Fitting a nanobody to a hydrophobic patch among acidic residues

The site studied here, on a stress-response A/B barrel domain-containing protein from Betaproteobacteria, posed a mixed chemical problem. Its helices and strands displayed hydrophobic side chains among aspartates and glutamates, so a binder had to cover nonpolar surface while leaving each carboxylate either water or a polar partner.

The target sequence was: MITHVVLLKFKPGVSADSAAAREAHAAMCALPAKVPLIKAWKCGFNTTPDVSGWDYVLVSGFDSREALEAYFDHPDHLKVVALWEPISDLAFGDLDG

The starting nanobody (VHH) was: EVQLVESGGGLVEAGGSLRLSCVASGLTEPAFRMAWFRQVPGQEREFVSHIWKSWGLTYYADSVKGRFTISRDNAKNAMYLQMNELKPDDTAVYYCAAVGEPKGYSKDPSGYEFWGQGTQVTVSS

Modelled complex:
Amino acid sequence: MITHVVLLKFKPGVSADSAAAREAHAAMCALPAKVPLIKAWKCGFNTTPDVSGWDYVLVSGFDSREALEAYFDHPDHLKVVALWEPISDLAFGDLDG
Amino acid sequence: EVQLVESGGGLVEAGGSLRLSCVASGLTEPAFRMAWFRQVPGQEREFVSHIWKSWGLTYYADSVKGRFTISRDNAKNAMYLQMNELKPDDTAVYYCAAVGEPKGYSKDPSGYEFWGQGTQVTVSS
Repeated sequence: MITHVVLLKFKPGVSADSAAAREAHAAMCALPAKVPLIKAWKCGFNTTPDVSGWDYVLVSGFDSREALEAYFDHPDHLKVVALWEPISDLAFGDLDG
Repeated sequence: EVQLVESGGGLVEAGGSLRLSCVASGLTEPAFRMAWFRQVPGQEREFVSHIWKSWGLTYYADSVKGRFTISRDNAKNAMYLQMNELKPDDTAVYYCAAVGEPKGYSKDPSGYEFWGQGTQVTVSS
């Protein structure tokens, strides 16, 4: 099992309450229904953004590195990327287990 | 009309370095993903490296990791490949490729819409 963790930060001028941020969040949360490779999924706004400076958190799970790489190129994942790319900065990390 | 133009190829001794450039014209926005592929005559195009428009996301084929570095300049609509520690096996025509939207398999030629004419890299032993 691979745990894939993503942190997202809105670019200057982008509010968490904006239409763009709400659409990007809704699309992120809808991904498990569209992408069978996803085995675990939790996403949402950071409850302590003032401490870390990061606005949004995704914790996800995949059966293998091959599954994670296939997810990365998945058409539905790329549609979500298109929504987040213009409004955010991103960091991520992966764990075994 | 979108055009990709590669430059920087040439003849170099094993262990040497080259820097490839690719300049895109005709795109209204920077391409979502740009890539380098290479081809030896009689073989399929082989993935070398790709880079996303945003977040600094880069990927490398195992055969070039640690030796090649991809970068891009979105304002110039340009992509670069710094090739160090070159080996005879790196000899190929190197192609610049791009896709305008988030789509397609990133390591497969079919995932790219636009292609350059190629630039020859020859590494002598």

Every structure and every effect on binding described here was computed, and none was measured. Residues were numbered sequentially along each chain. Each design added one nanobody mutation to the incumbent, meaning the best design so far, and was compared with it.

Design 1. The mutation p.Lys107Val replaced a CDR3 lysine that only grazed target Glu69. Predicted affinity decreased sharply, and the nanobody could no longer be placed reliably. A long cationic side chain probably offered an attraction to this acidic surface that valine could not.

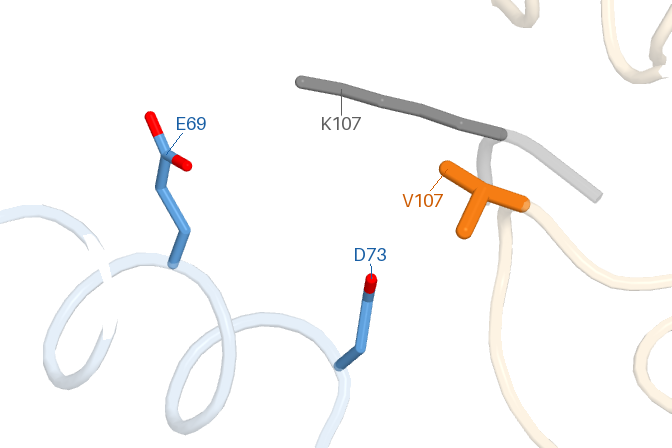
The mutation p.Lys107Val is shown with the old side chain in gray, the new one in orange, and target Glu69 and Asp73 in blue. These views use one predicted model apiece and draw its polar contacts as dashes; the text counts only contacts that most of the models share.

Design 2. In CDR3, p.Gly104Arg added a side chain where glycine had brushed target Asp73 and Leu78. This design was predicted to bind far worse, and its binding geometry was uncertain. Despite the nearby acid, the loop may have needed glycine's small size or backbone freedom.

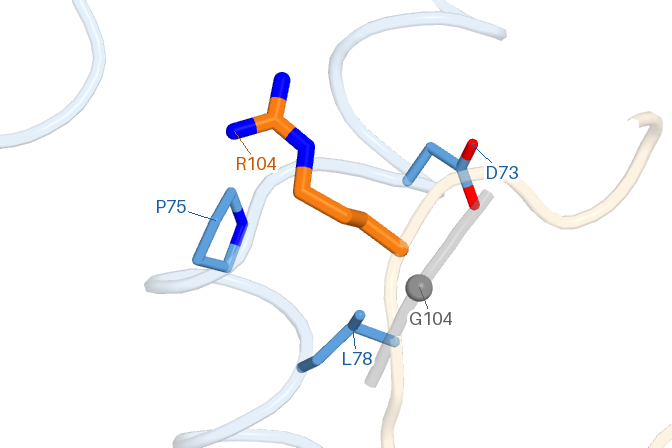
The site of p.Gly104Arg is shown with target Asp73, Pro75 and Leu78.

Design 3. The CDR2 mutation p.Ser54Tyr replaced a serine that lay against target Glu85 and hydrogen-bonded to it. The modelled interaction got weaker. Tyrosine touched target Val81 and Glu85 without that bond, and the salt bridge from binder Lys53 to Glu85 disappeared. Binder Phe32 and Trp55 lost contact with target Val81 and Asp89, respectively, although binder Leu57 gained target Leu90. The bulky ring apparently displaced its neighbors.

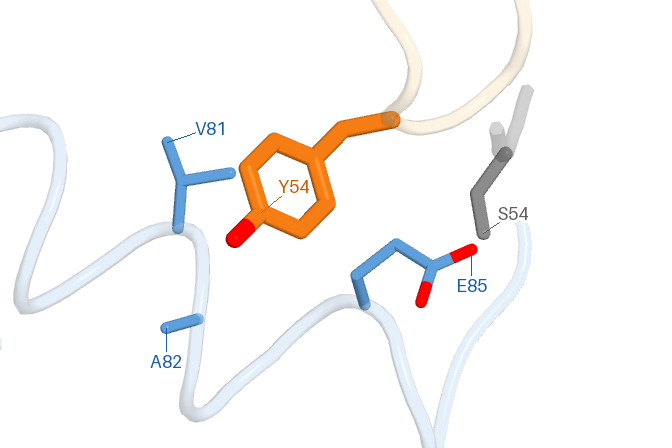
Target Val81, Ala82 and Glu85 accompany p.Ser54Tyr.

Design 4. With p.Pro102Leu, leucine replaced a CDR3 proline resting on target Leu78 and Ala82. The mutation was expected to reduce affinity. Leucine kept both contacts, but binder Lys53 lost its salt bridge to target Glu85, suggesting that the compact, rigid proline helped seat the wider interface.

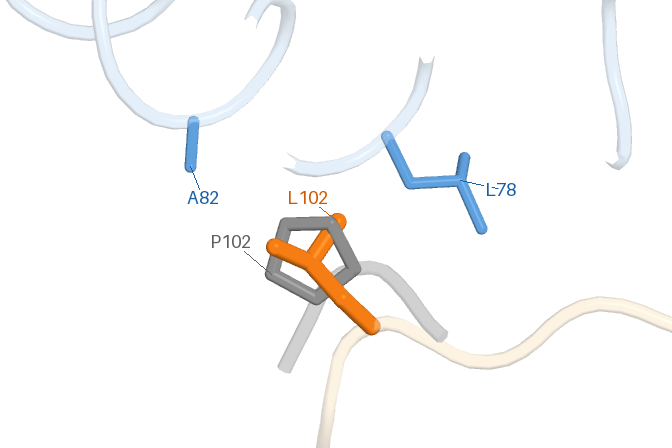
The mutation p.Pro102Leu appears beside target Leu78 and Ala82.

Design 5. The mutation p.Ser106His altered a CDR3 serine that hydrogen-bonded to target Asp73 through both backbone and side chain. It was predicted to weaken binding. Histidine retained the backbone bond, but its ring merely leaned on the aspartate, probably a poor substitute for a small, well-placed hydroxyl.

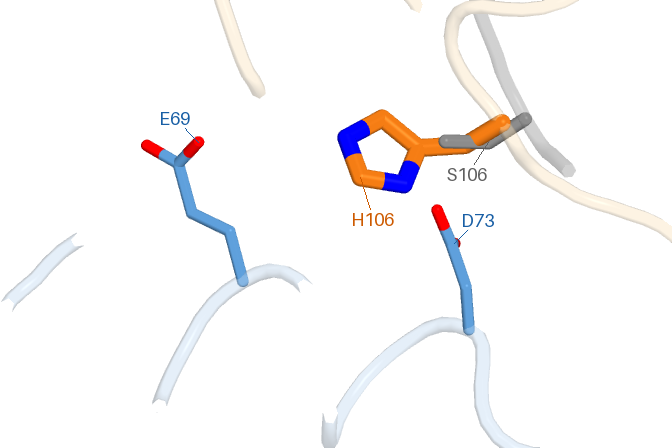
Target Glu69 and Asp73 are drawn with p.Ser106His.

Design 6. In CDR2, p.Tyr59Phe removed the hydroxyl from a tyrosine with no consistent target contact. Predicted affinity was essentially unchanged, so the starting nanobody remained the incumbent. Phenylalanine reached target Phe72, but this contact seemingly brought no net benefit.

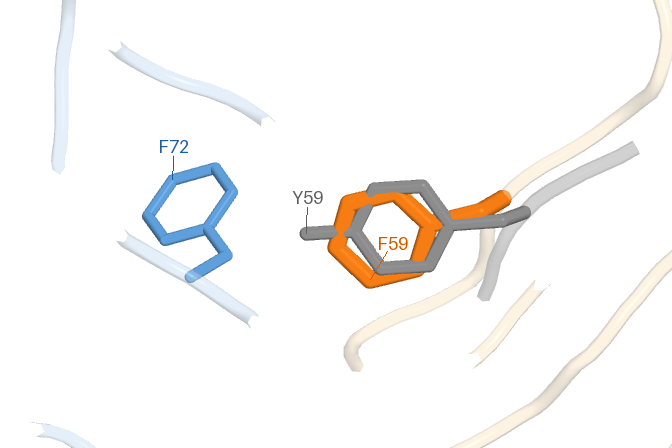
The mutation p.Tyr59Phe is shown with target Phe72.

Design 7. The mutation p.Ser106Thr added a methyl group to the serine that made both hydrogen bonds to target Asp73. Predicted affinity fell steeply, leaving no trustworthy model of the complex. Threonine still carried a hydroxyl, so its branching may have crowded the site or distorted the loop.

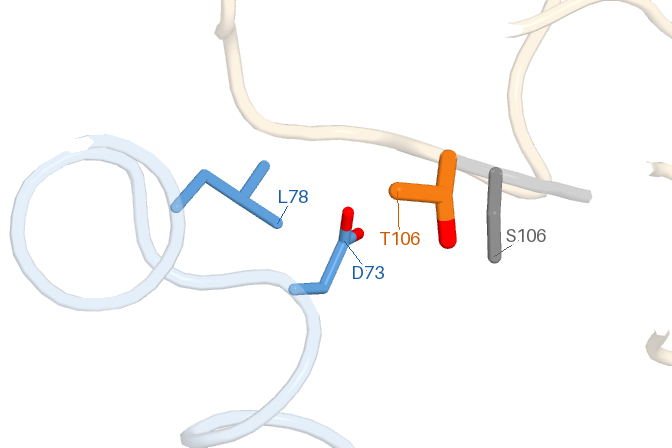
The site of p.Ser106Thr appears with target Asp73 and Leu78.

Design 8. The mutation p.Lys53Arg exchanged the CDR2 lysine that formed a salt bridge with target Glu85. Predicted affinity increased, and this design became the incumbent. Arginine preserved the bridge and also lay against the glutamate. Its broad guanidinium group probably engaged the carboxylate better than lysine's single amine.

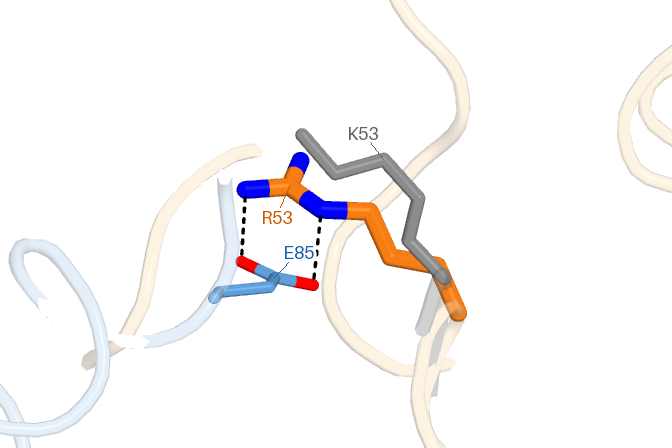
Target Glu85 appears with p.Lys53Arg.

Design 9. The mutation p.Pro102Asp put an acid where proline had contacted target Leu78 and Ala82. The modelled interaction got much weaker, with no dependable bound arrangement. Besides removing proline's constraint, the mutation probably brought a strongly hydrated charge against nonpolar surface on an already acidic target.

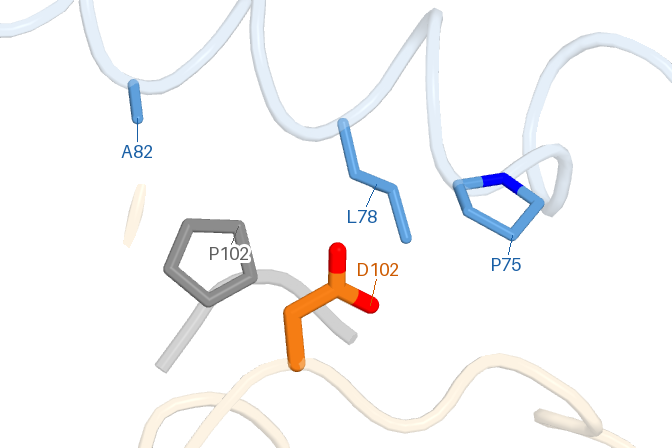
The site of p.Pro102Asp is drawn with target Pro75, Leu78 and Ala82.

Design 10. With p.Tyr59Thr, a small polar residue replaced the tyrosine that lacked a persistent target partner. The design was predicted to bind about as well as the incumbent and was not adopted. Threonine found no lasting partner either, suggesting that the ring contributed little.

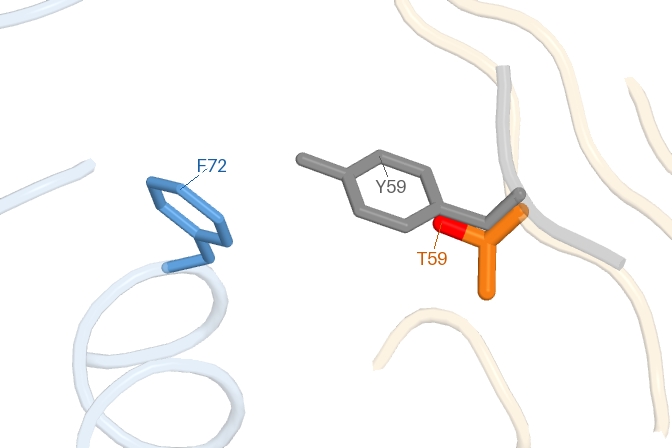
Target Phe72 is drawn with p.Tyr59Thr.

Design 11. In CDR1, p.Phe32His changed the ring that covered target Leu78 and Val81. This was expected to reduce affinity greatly, and the nanobody's position became uncertain. Histidine, though aromatic, was probably too polar or too small for these aliphatic side chains.

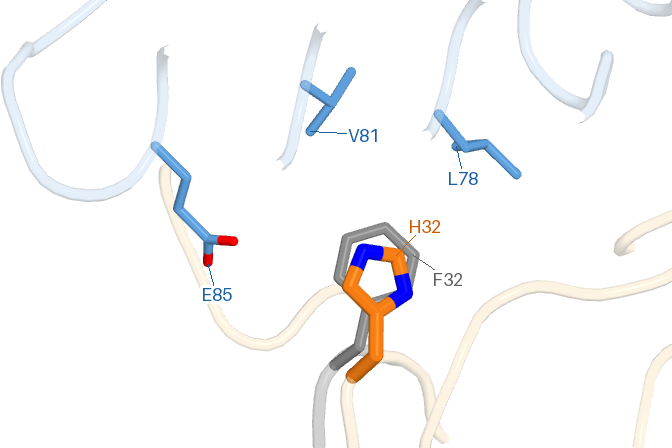
Target Leu78, Val81 and Glu85 accompany p.Phe32His.

Design 12. The mutation p.Phe32Leu substituted an aliphatic side chain for the same ring on target Leu78 and Val81. The design was predicted to bind much worse, and no reliable complex emerged. Hydrophobicity alone seemed insufficient without phenylalanine's reach and flat face.

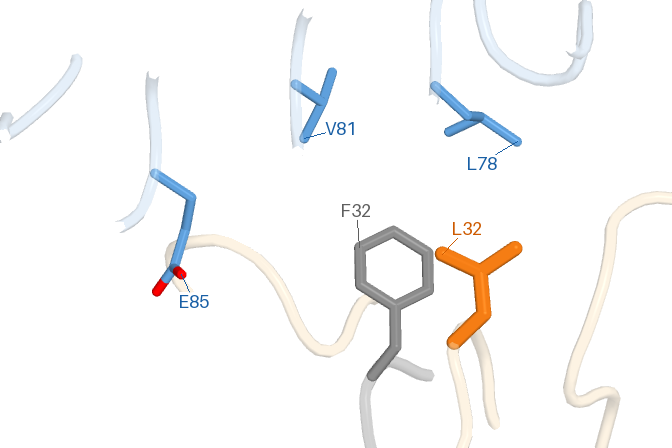
The mutation p.Phe32Leu is shown with target Leu78, Val81 and Glu85.

Design 13. With p.Ser106Tyr, a phenol took the place of the serine hydroxyl bonded to target Asp73. The mutation was predicted to weaken binding severely. Like histidine, tyrosine kept the backbone bond and rested on the aspartate without a side-chain bond. Its hydroxyl probably lay too far out to stand in for serine's.

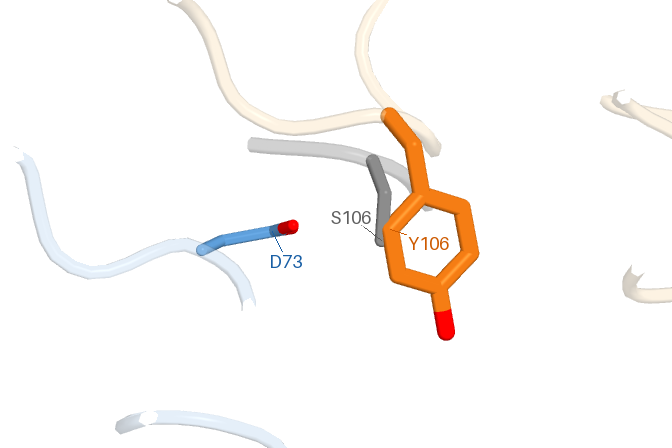
Target Asp73 is shown with p.Ser106Tyr.

Design 14. The mutation p.Phe32Asn placed an amide where phenylalanine had met target Leu78 and Val81. Predicted affinity decreased markedly, and the binding mode was unresolved. Asparagine presumably lacked both the size and the nonpolar surface to cover this patch.

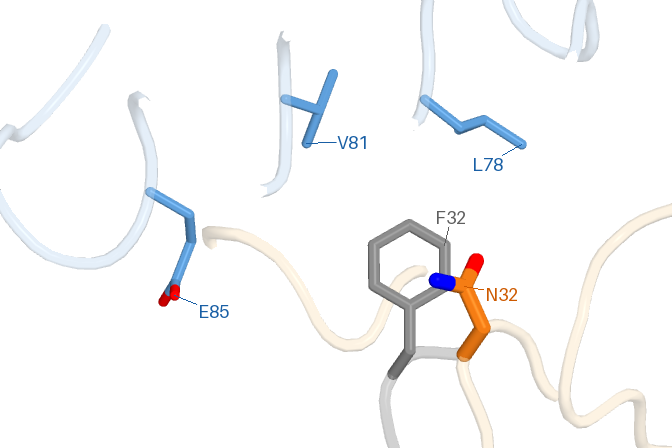
The site of p.Phe32Asn appears with target Leu78, Val81 and Glu85.

Design 15. In CDR3, p.Tyr105Leu replaced a tyrosine lying against target Asp73. The modelled interaction got stronger, and Leu105 joined Arg53 in the incumbent. Leucine touched the same aspartate, so the contacts did not explain the gain. A smaller side chain may have let the loop settle more comfortably.

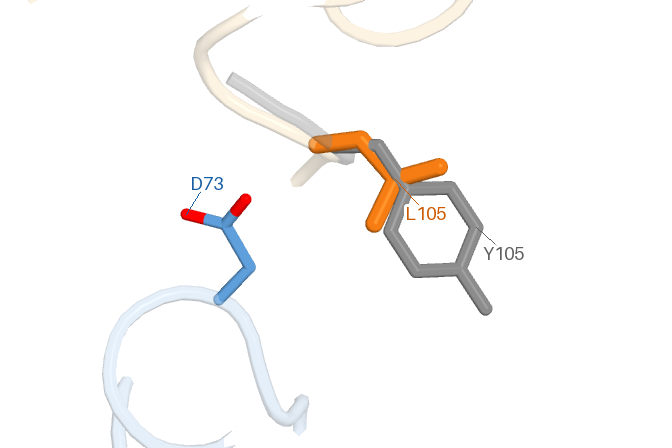
The mutation p.Tyr105Leu is drawn with target Asp73.

Design 16. The mutation p.Pro102Phe introduced an aromatic ring at the proline that sat on target Leu78 and Ala82. It was expected to reduce affinity drastically, and the partners had no convincing arrangement. As with leucine, added nonpolar bulk apparently could not replace proline's compact shape and backbone restraint.

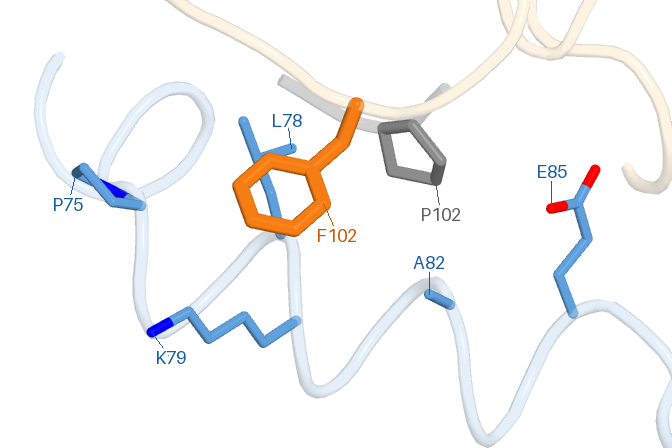
Target Pro75, Leu78, Lys79, Ala82 and Glu85 accompany p.Pro102Phe.

Design 17. In CDR2, p.Leu57Val shortened the side chain contacting Phe92 on a target strand. The design was predicted to bind better and became the incumbent. Valine kept that contact, while binder Leu105 eased away from target Asp73. No new contact accounted for the gain, though the shorter, less flexible valine may have fitted the ring more easily.

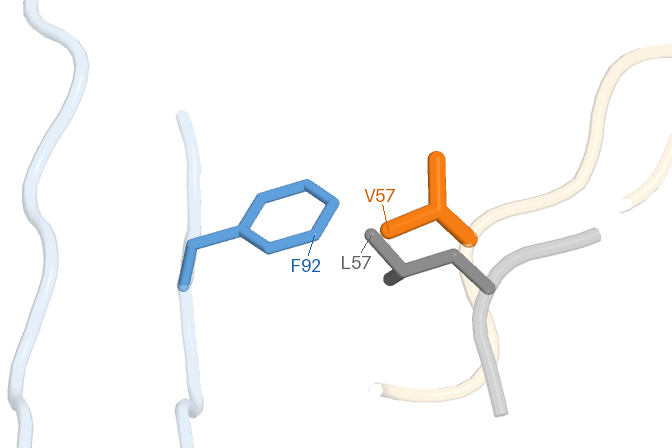
The mutation p.Leu57Val appears beside target Phe92.

Design 18. The mutation p.Leu105Tyr restored the original tyrosine where leucine now only skimmed target Asp73. Predicted affinity decreased, so leucine stayed. Tyrosine regained the contact with the aspartate, suggesting that touching it mattered less at this position than the fit of the loop.

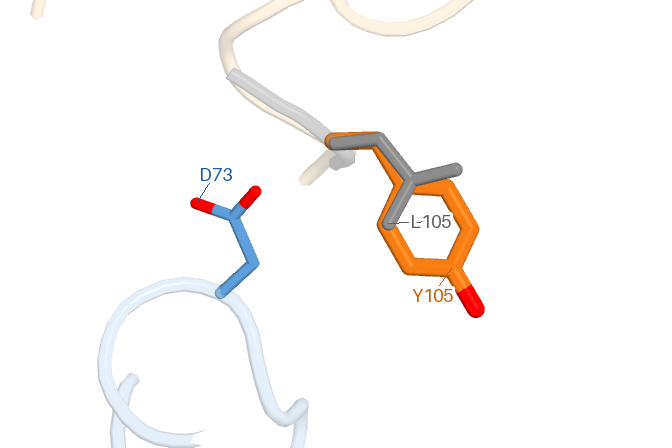
Target Asp73 is drawn with p.Leu105Tyr.

The best overall was Design 17, which carried p.Lys53Arg, p.Leu57Val and p.Tyr105Leu and was predicted to bind far better than the starting nanobody. In its confidently modelled interface, target Glu69 also formed a hydrogen bond with binder Tyr59 and a salt bridge with binder Lys107, although neither residue had been changed.

Its sequence was: EVQLVESGGGLVEAGGSLRLSCVASGLTEPAFRMAWFRQVPGQEREFVSHIWRSWGVTYYADSVKGRFTISRDNAKNAMYLQMNELKPDDTAVYYCAAVGEPKGLSKDPSGYEFWGQGTQVTVSS

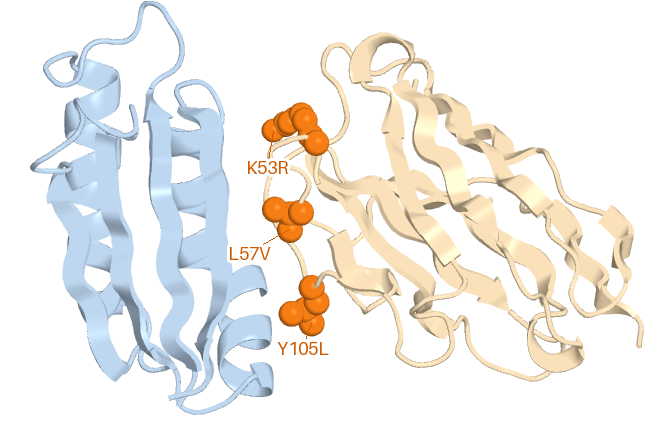
The final complex is shown with the target in pale blue, the nanobody in pale orange, and the side chains that differ from the start as orange spheres.

The predictions favored a closely fitted hydrophobic center. Binder Phe32 covered target Leu78 and Val81, and binder Pro102 rested on target Leu78 and Ala82. These positions preferred a large nonpolar ring and a compact, rigid residue, respectively. Binder Trp52 also met target Val81, while binder Trp55 spanned target Val81, Trp84, Glu85, Asp89 and Leu90 and hydrogen-bonded to the Ser88 backbone, although neither tryptophan was tested by mutation.

Around that center, the predictions favored cations and small hydroxyl residues facing the acids: binder Arg53 and Ser54 for target Glu85, binder Ser106 for target Asp73, and binder Lys107 for target Glu69. Smaller aliphatic residues were preferred at binder positions 57 (valine) and 105 (leucine), and position 59 was tolerant in the backgrounds tried. The changes to avoid in the binder, by these predictions, were enlarging Ser54, Gly104 or Ser106, replacing Phe32 or Pro102, and giving up the long, charged side chain of Lys107.